# Designing a minibinder for a Sphingomonas DUF4034 protein

The target is a DUF4034 domain-containing protein from Sphingomonas.

Target sequence: MTFLLAMLIQAAAPVPGQEAQPQPLPPLHGGPAPMTCPVGGESFSAWQPGAWSTYGERPDGRPYSYLPMPFPVPECPGNKLVVFDKFSAEEIAQLPELLRSEEYRRLVVEDTAYYRAAWLAARLGRSAKESLGLLLTASWEGKDDLRATDTAARARERAVRYNAEFARRVAALPASEREVWMDARAVNALREAGRFGAAESLRMVTLRQYSVAARGNWTAYLERLAGPIARRDRSPEPLDAVPPQQVAFLCISREGSLNSFDAAFCARPEHADDIARIRAQRAKMQHN

Starting binder: MIDIHVDNLSDDDDKELIERYTDFIIEVIKELGLEEEAEEIISHLYVPESVKEYILEEFKRRS

In silico complex, binder last:
């Protein structure tokens, strides 16, 4: 269940006094829909999700899907407001000053829409849960872009900064505001940052501090991180921490660049059928 | 585990839209061999209970 992807994108209200026109069905997986900026009233088009499936998550929580993740968050073209949720009247009154601020204008140039959403959520006094969820989502972007371009390098650098900021903000939360998912994701954020001692320390504390019931599925998540932490593995996708479907894909796609642990992991018999299937599919596509 | 998501689906939506998303959900369940998990998958959709009931009944009818 992906709480962070449930941002509301509202269609514009019907125009009063006109007869309704038949509307075409939206594209199955999602597509552009008309939207009105809640500050200033600008009309624009923004992508809205429809129907999709996921097959697990990356250790940082990014869902695996045939659709790109994260979904784009609506952004007003004129004032650059990131519309990450419905805003209250009080919030709408606050937003113009935030959007004009020197800090927000710098963020528009240097940072992603999801990072700006996290920044806005915090400045509007929204819960730590909401702001940290948006920050975590912001950290998903750029980790996979391995191109040798300045654009790709800047995206990776942003992901490093957002990942580190997430870990710092979780550590700074009062105990009354902390939730197990925050600590669990912070363990992974510390591992990706190369802070392996801190990651292992937090992993053990989290397993001890929350009841078995409160931890739920986070117990298995935290157990899966023990190996990558002990190996000092900073990868966004250690093979022992991703779903089986993703293991086979990564074994093939990174065949010349697997570390020694991952190469041995790929050689395990339980992955052989999936690897063979994907190789056969790729070979068929290359001949066609 | 495979998760199926439907967004912007409510009691007020066009019947045709509800039917199209229902087809998608059932197709994914069947293609991935998740029939034994179907009731649990449908119960976690972010849609009204009436829509969940429709999807589950349609899944049973097509099974």
């Amino acid at each position: 269940m992906t709480f962070l992807l449930a941002m509301l994108i509202q269609a514009a209200a019907p125009v009063p006094g006109q007869e309704a026109q038949p509307q075409p069905l939206p594209p199955l997986h999602g597509g552009p829909a008309p939207m009105t900026c809640p500050v200033g009233g600008e009309s624009f088009s923004a992508w809205q999700p429809g129907a999709w499936s996921t097959y697990g998550e990356r250790p940082d929580g990014r869902p695996y899907s045939y659709l790109p993740m994260p979904f784009p968050v609506p952004e007003c073209p004129g004032n650059k407001l990131v519309v990450f949720d419905k805003f209250s009247a009080e919030e709408i009154a606050q937003l113009p000053e935030l959007l004009r601020s020197e800090e927000y204008r710098r963020l528009v140039v240097e940072d992603t829409a999801y990072y700006r959403a996290a920044w806005l959520a915090a400045r509007l006094g929204r819960s730590a849960k909401e702001s940290l969820g948006l920050l975590l989502t912001a950290s998903w972007e750029g980790k996979d872009d391995l191109r040798a371009t300045d654009t790709a390098a800047r995206a990776r650098e942003r992901a490093v900064r957002y990942n580190a900021e997430f870990a710092r903000r979780v550590a700074a939360l009062p105990a009354s505001e902390r939730e197990v998912w925050m600590d669990a994701r912070a363990v992974n954020a510390l591992r990706e940052a190369g802070r392996f001692g801190a990651a292992e320390s937090l992993r053990m504390v989290t397993l001890r501090q929350y009841s078995v019931a409160a931890r739920g599925n986070w117990t298995a998540y935290l157990e899966r991180l023990a190996g990558p932490i002990a190996r000092r593995d900073r990868s966004p996708e250690p093979l022992d921490a991703v779903p089986p479907q993703q293991v086979a894909f990564l074994c093939i796609s990174r065949e010349g660049s697997l570390n020694s642990f991952d190469a041995a992991f790929c050689a395990r018999p339980e992955h052989a059928d999936d690897i063979a299937r994907i190789r056969a599919q790729r070979a068929k596509m290359q001949h066609n | 585990m495979i998760d199926i998501h439907v967004d912007n689906l409510s009691d007020d939506d066009d019947k045709e839209l509800i039917e199209r998303y229902t087809d998608f959900i059932i197709e994914v369940i069947k293609e991935l061999g998740l029939e034994e998990e179907a009731e649990e998958i449908i119960s976690h959709l972010y849609v009204p209970e009436s829509v969940k009931e429709y999807i589950l009944e349609e899944f049973k009818r097509r099974s």

Every structure and binding outcome here is a computational prediction, not a measurement.

## Round 1

The mutation is aspartate 3 to lysine, in the binder's strand. The starting design has no reliable placement on the target, so Asp3 has no contacts to describe. Is affinity expected to increase?

Prediction: Yes, an increase is expected, and this variant becomes the running best. Lys3 forms a backbone hydrogen bond with target Thr54. That bond does not involve the side chain, so lysine may help indirectly, perhaps by suiting a strand better than aspartate does.

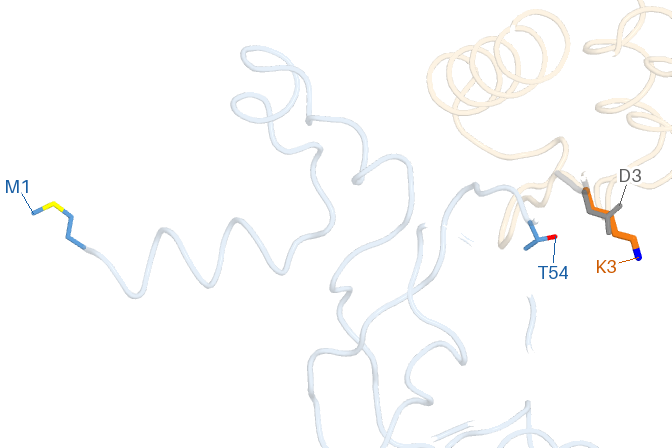
Aspartate 3 to lysine near target Met1 and Thr54, with the old side chain gray, the new one orange and target residues blue. In every panel, a dashed line is a polar contact in that particular model; the discussion ignores those that don't recur across predictions.

## Round 2

The mutations are lysine 3 to glutamate, valine 6 to leucine, leucine 17 to phenylalanine and arginine 20 to lysine. Lys3 pairs with target Thr54, and Val6 grazes target Gly50 to Trp52. In the binder's first helix, Leu17 rests on target Leu25 and Pro26, while Arg20 contacts target Leu25, Pro26 and Leu28. Is this variant tighter or looser than the running best?

Prediction: Much looser, with no dependable binding arrangement. No single mutation can be blamed, and all are dropped.

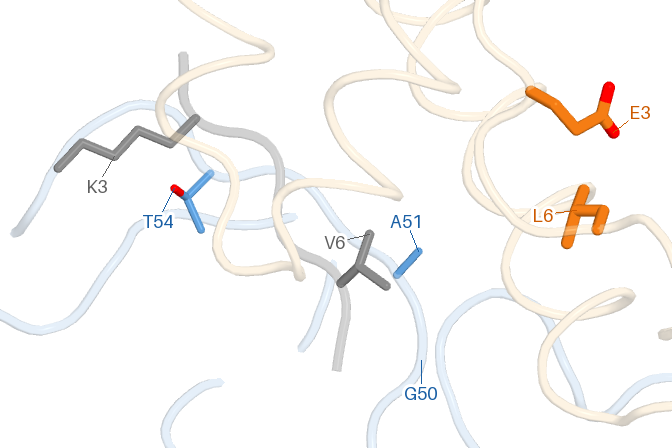
Lysine 3 to glutamate and valine 6 to leucine, overlaid on the earlier pose near target Gly50, Ala51 and Thr54.

## Round 3

Binder Arg20 lies against target Leu25 and Leu28 and hydrogen-bonds to the backbone of target Pro26. Does arginine 20 to isoleucine render the binder less effective?

Prediction: Yes, far less effective, and Arg20 stays. The variant cannot be placed reliably. Isoleucine is short, branched and unable to donate a side-chain hydrogen bond, which suggests that this target loop needs reach and polarity as well as hydrophobic contact.

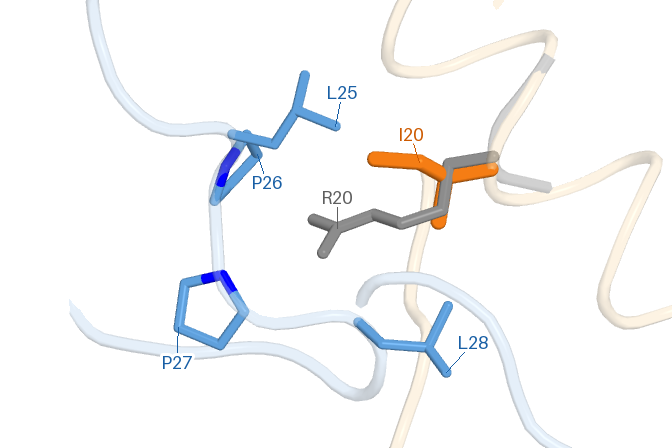
Arginine 20 to isoleucine, overlaid on the earlier pose near target Leu25 to Leu28.

## Round 4

In the binder's strand, His5 pairs its backbone with target Trp52, lies across target Trp52 to Thr54 and hydrogen-bonds to that threonine. For someone considering an order, does the histidine 5 to glutamine variant bind better or worse than the running best?

Prediction: Far worse, so His5 remains. No credible complex emerges. Glutamine can also form hydrogen bonds, so histidine's flat ring and particular geometry probably matter.

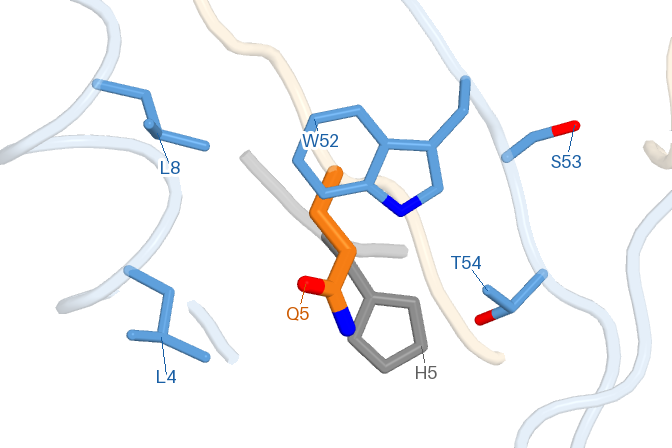
Histidine 5 to glutamine near target Trp52, Ser53 and Thr54.

## Round 5

At the binder's tip, Met1 only brushes target Thr54, Tyr55 and Gly56. Is methionine 1 to proline worth synthesizing for tighter binding?

Prediction: Yes, likely worth it, and Pro1 joins the running best. It brushes the same residues, so contacts do not explain the gain. Proline may stiffen the end leading into the strand.

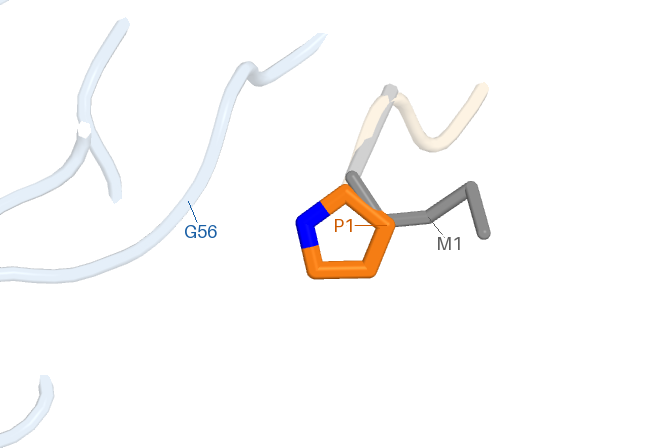
Methionine 1 to proline near target Gly56.

## Round 6

The mutations are aspartate 7 to lysine, valine 28 to threonine and leucine 32 to asparagine. Asp7, in a binder loop, rests on target Pro49 and shares a backbone hydrogen bond with target Gly50. Val28 and Leu32, in the binder's first helix, make no lasting target contact. How does predicted affinity change?

Prediction: It rises, and all three are carried forward. The binder shifts: Lys7 keeps the backbone bond but leaves target Pro49, Thr28 grazes target Ser53, and Asn32 still lacks a lasting contact. The contacts offer no clear explanation, and the credit cannot be divided.

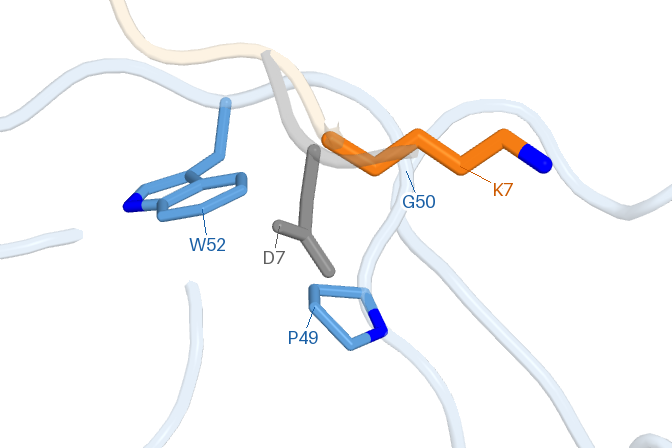
Aspartate 7 to lysine near target Pro49, Gly50 and Trp52.

## Round 7

Phe24, in the binder's first helix, nestles against target Leu28, His29, Ala51 and Trp52. Is phenylalanine 24 to leucine expected to increase affinity?

Prediction: No; a large decrease is expected, and Phe24 is retained. The variant has no trustworthy placement. The aromatic ring bridges the target's loop and strand, a space that the smaller leucine probably cannot fill.

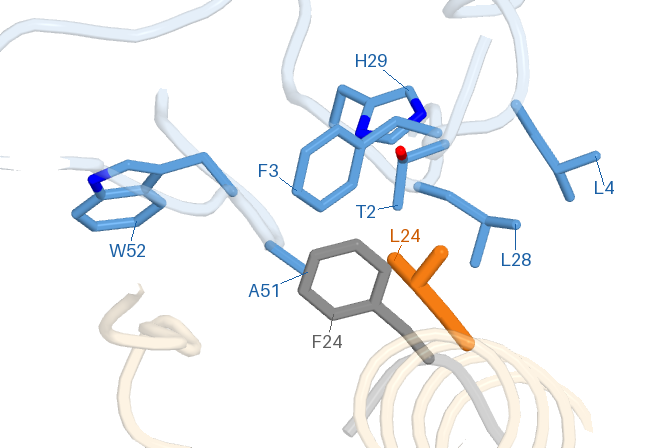
Phenylalanine 24 to leucine near target Leu28, His29, Ala51 and Trp52.

## Round 8

Binder Lys7 holds target Gly50 through a backbone hydrogen bond alone. Relative to the running best, is the lysine 7 to tyrosine variant tighter or looser?

Prediction: Tighter, and Tyr7 is adopted. It preserves the bond and settles against target Gln48 and Pro49. Aromatic rings often stack well on proline, which plausibly explains the gain.

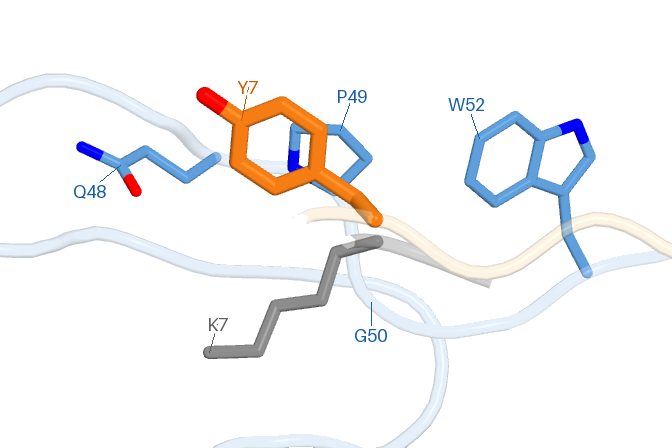
Lysine 7 to tyrosine near target Gln48, Pro49, Gly50 and Trp52.

## Round 9

Tyr21, in the binder's first helix, leans on target Leu28, Gly50 and Ala51. Does tyrosine 21 to lysine render the binder less effective?

Prediction: Yes, far less effective, leaving the running best unchanged. Lys21 contacts only target Gly50, the binder moves, and its Leu17 loses target Leu25. With these neighbors, the ring appears to help seat the helix.

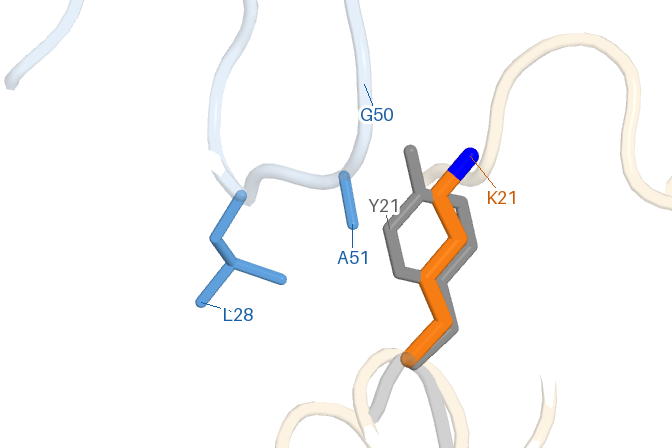
Tyrosine 21 to lysine near target Leu28, Gly50 and Ala51, with the old binder overlaid on the new pose.

## Round 10

The mutations are tyrosine 7 to leucine, threonine 28 to tyrosine and asparagine 32 to tryptophan. Tyr7 engages target Gln48 to Gly50, Thr28 skims target Ser53, and Asn32 has no consistent partner. If ordered, would this variant bind better or worse than the running best?

Prediction: Far worse, with no convincing complex, so it is discarded. Losing the ring at position 7 could be responsible, as could the added bulk on the helix.

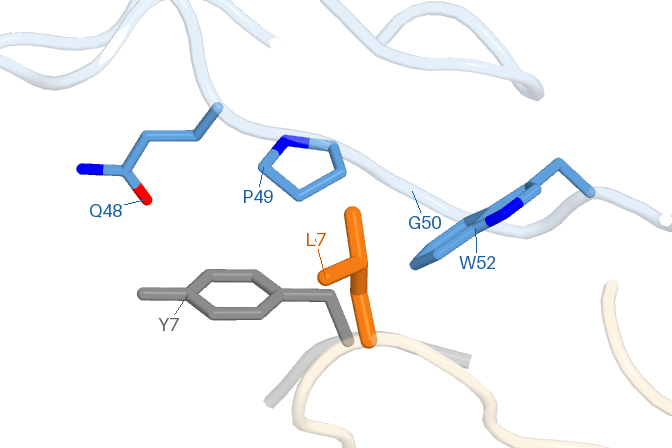
Tyrosine 7 to leucine, overlaid on the earlier pose near target Gln48, Pro49, Gly50 and Trp52.

## Round 11

Ile4, in the binder's strand, makes only light contact with target Trp52 and Ser53. Is isoleucine 4 to valine worth synthesizing for tighter binding?

Prediction: No, it probably binds worse, and Ile4 stays. Val4 makes the same light contacts, so these do not explain the drop. The missing carbon may loosen packing within the binder.

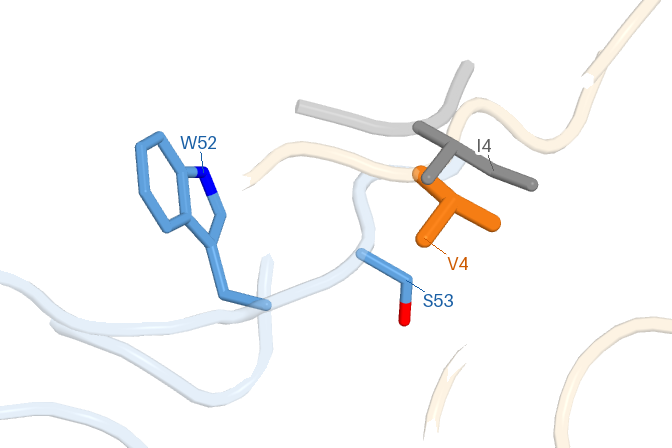
Isoleucine 4 to valine near target Trp52 and Ser53.

## Round 12

The mutations are isoleucine 2 to leucine, arginine 20 to glutamine, tyrosine 21 to lysine and isoleucine 55 to alanine. The binder's strand sets Ile2 against target Tyr55. Arg20 engages target Leu25, Pro26 and Leu28, and Tyr21 covers target Leu28, Gly50 and Ala51. Ile55, in the binder's third helix, makes no sustained target contact. How does predicted affinity change?

Prediction: It rises, and all four enter the running best. Leu2 and Gln20 preserve their predecessors' contacts, including the hydrogen bond to target Pro26, and Lys21 now hydrogen-bonds to the backbone of target Leu28. Pro1 gains a backbone bond with target Gly56, Tyr7 trades packing against target Gln48 for Gly50, and binder Glu16 loses target Leu25.

Lys21 alone is harmful in round 9, so its effect seems to depend on context. The smaller, neutral Gln20 may let it reach the target backbone, although no variant isolates that pairing.

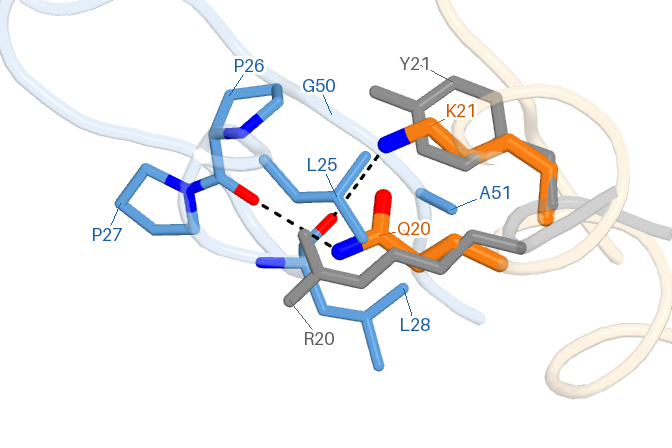
Arginine 20 to glutamine and tyrosine 21 to lysine near target Leu25 to Leu28, Gly50 and Ala51.

## Round 13

The mutations are proline 1 to glutamine, lysine 3 to serine and histidine 5 to tryptophan. These binder residues make backbone bonds with target Gly56, Thr54 and Trp52 respectively, and His5 also lies across the target strand. Is affinity expected to increase?

Prediction: No; a large decrease is expected, and none is kept. The binder's position becomes uncertain. Tryptophan may be too bulky for histidine's site, but either other mutation could contribute.

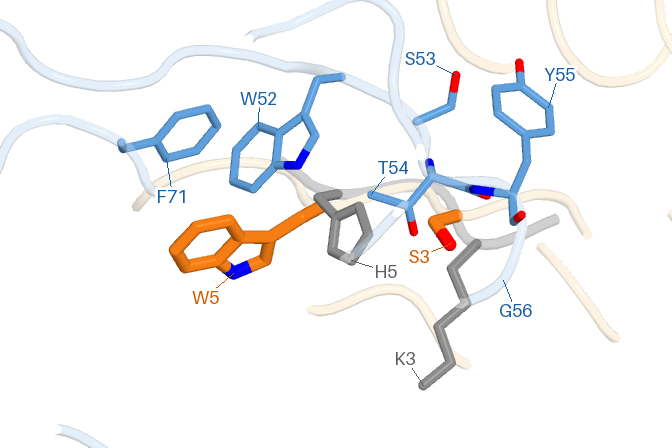
Histidine 5 to tryptophan and lysine 3 to serine, overlaid on the earlier pose near target Trp52 to Gly56.

## Round 14

The mutations are lysine 3 to aspartate, histidine 5 to isoleucine, tyrosine 7 to isoleucine and phenylalanine 24 to isoleucine. The first three residues pair with target Thr54, Trp52 and Gly50, while binder Phe24 bridges the target's loop and strand. Is this variant tighter or looser than the running best?

Prediction: Much looser, with no reliable interface, so it is set aside. It removes three rings and restores the aspartate disfavored in round 1. Each change plausibly hurts, but their shares are unknown.

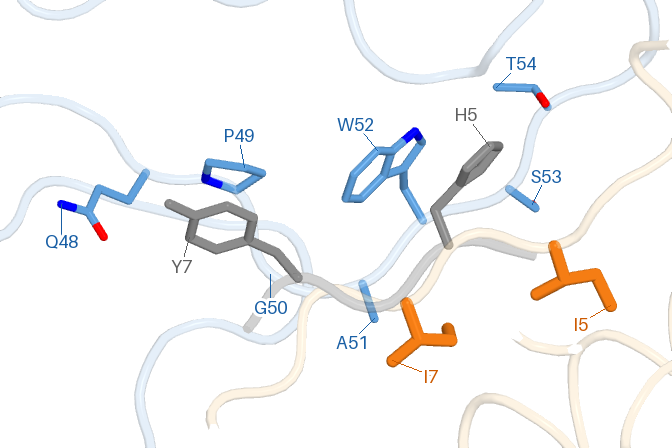
Histidine 5 to isoleucine and tyrosine 7 to isoleucine, overlaid on the earlier pose near target Gln48 to Thr54.

## What this target wants

The best design overall comes from round 12. It has a confidently modelled interface and is predicted to bind far better than the start.

Final binder: PLKIHVYNLSDDDDKELIEQKTDFIIETIKENGLEEEAEEIISHLYVPESVKEYALEEFKRRS

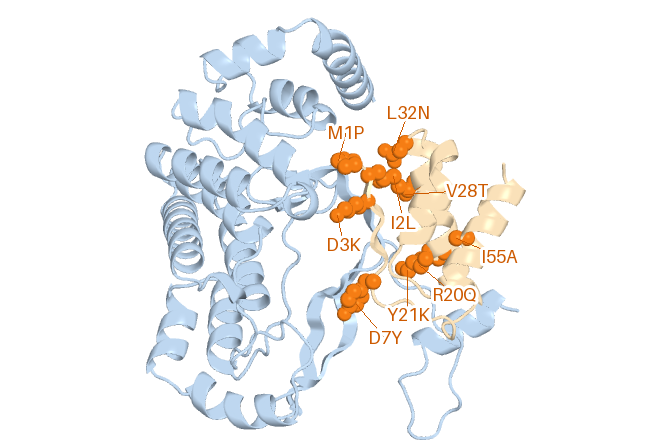
The final complex, with the target pale blue, the binder pale orange and side chains that differ from the start as orange spheres.

The predictions favor a binder that pairs with the target's strand, with backbone bonds from binder positions 1, 3, 5 and 7 to target Gly56, Thr54, Trp52 and Gly50. Along this stretch they prefer proline at 1, lysine at 3, isoleucine at 4, histidine at 5 and tyrosine at 7. Leucine or isoleucine at 2 covers target Tyr55.

On the binder's helix, they favor hydrophobic Leu17 against target Leu25 and Pro26, a long hydrogen-bond donor such as arginine or glutamine at 20, and Phe24 between the target's loop and strand. Position 21 can pack as tyrosine or, alongside the other round 12 mutations, hydrogen-bond as lysine.

The predictions argue against aspartate at 3, valine at 4, replacing His5, isoleucine at 20, leucine at 24 and introducing Lys21 alone.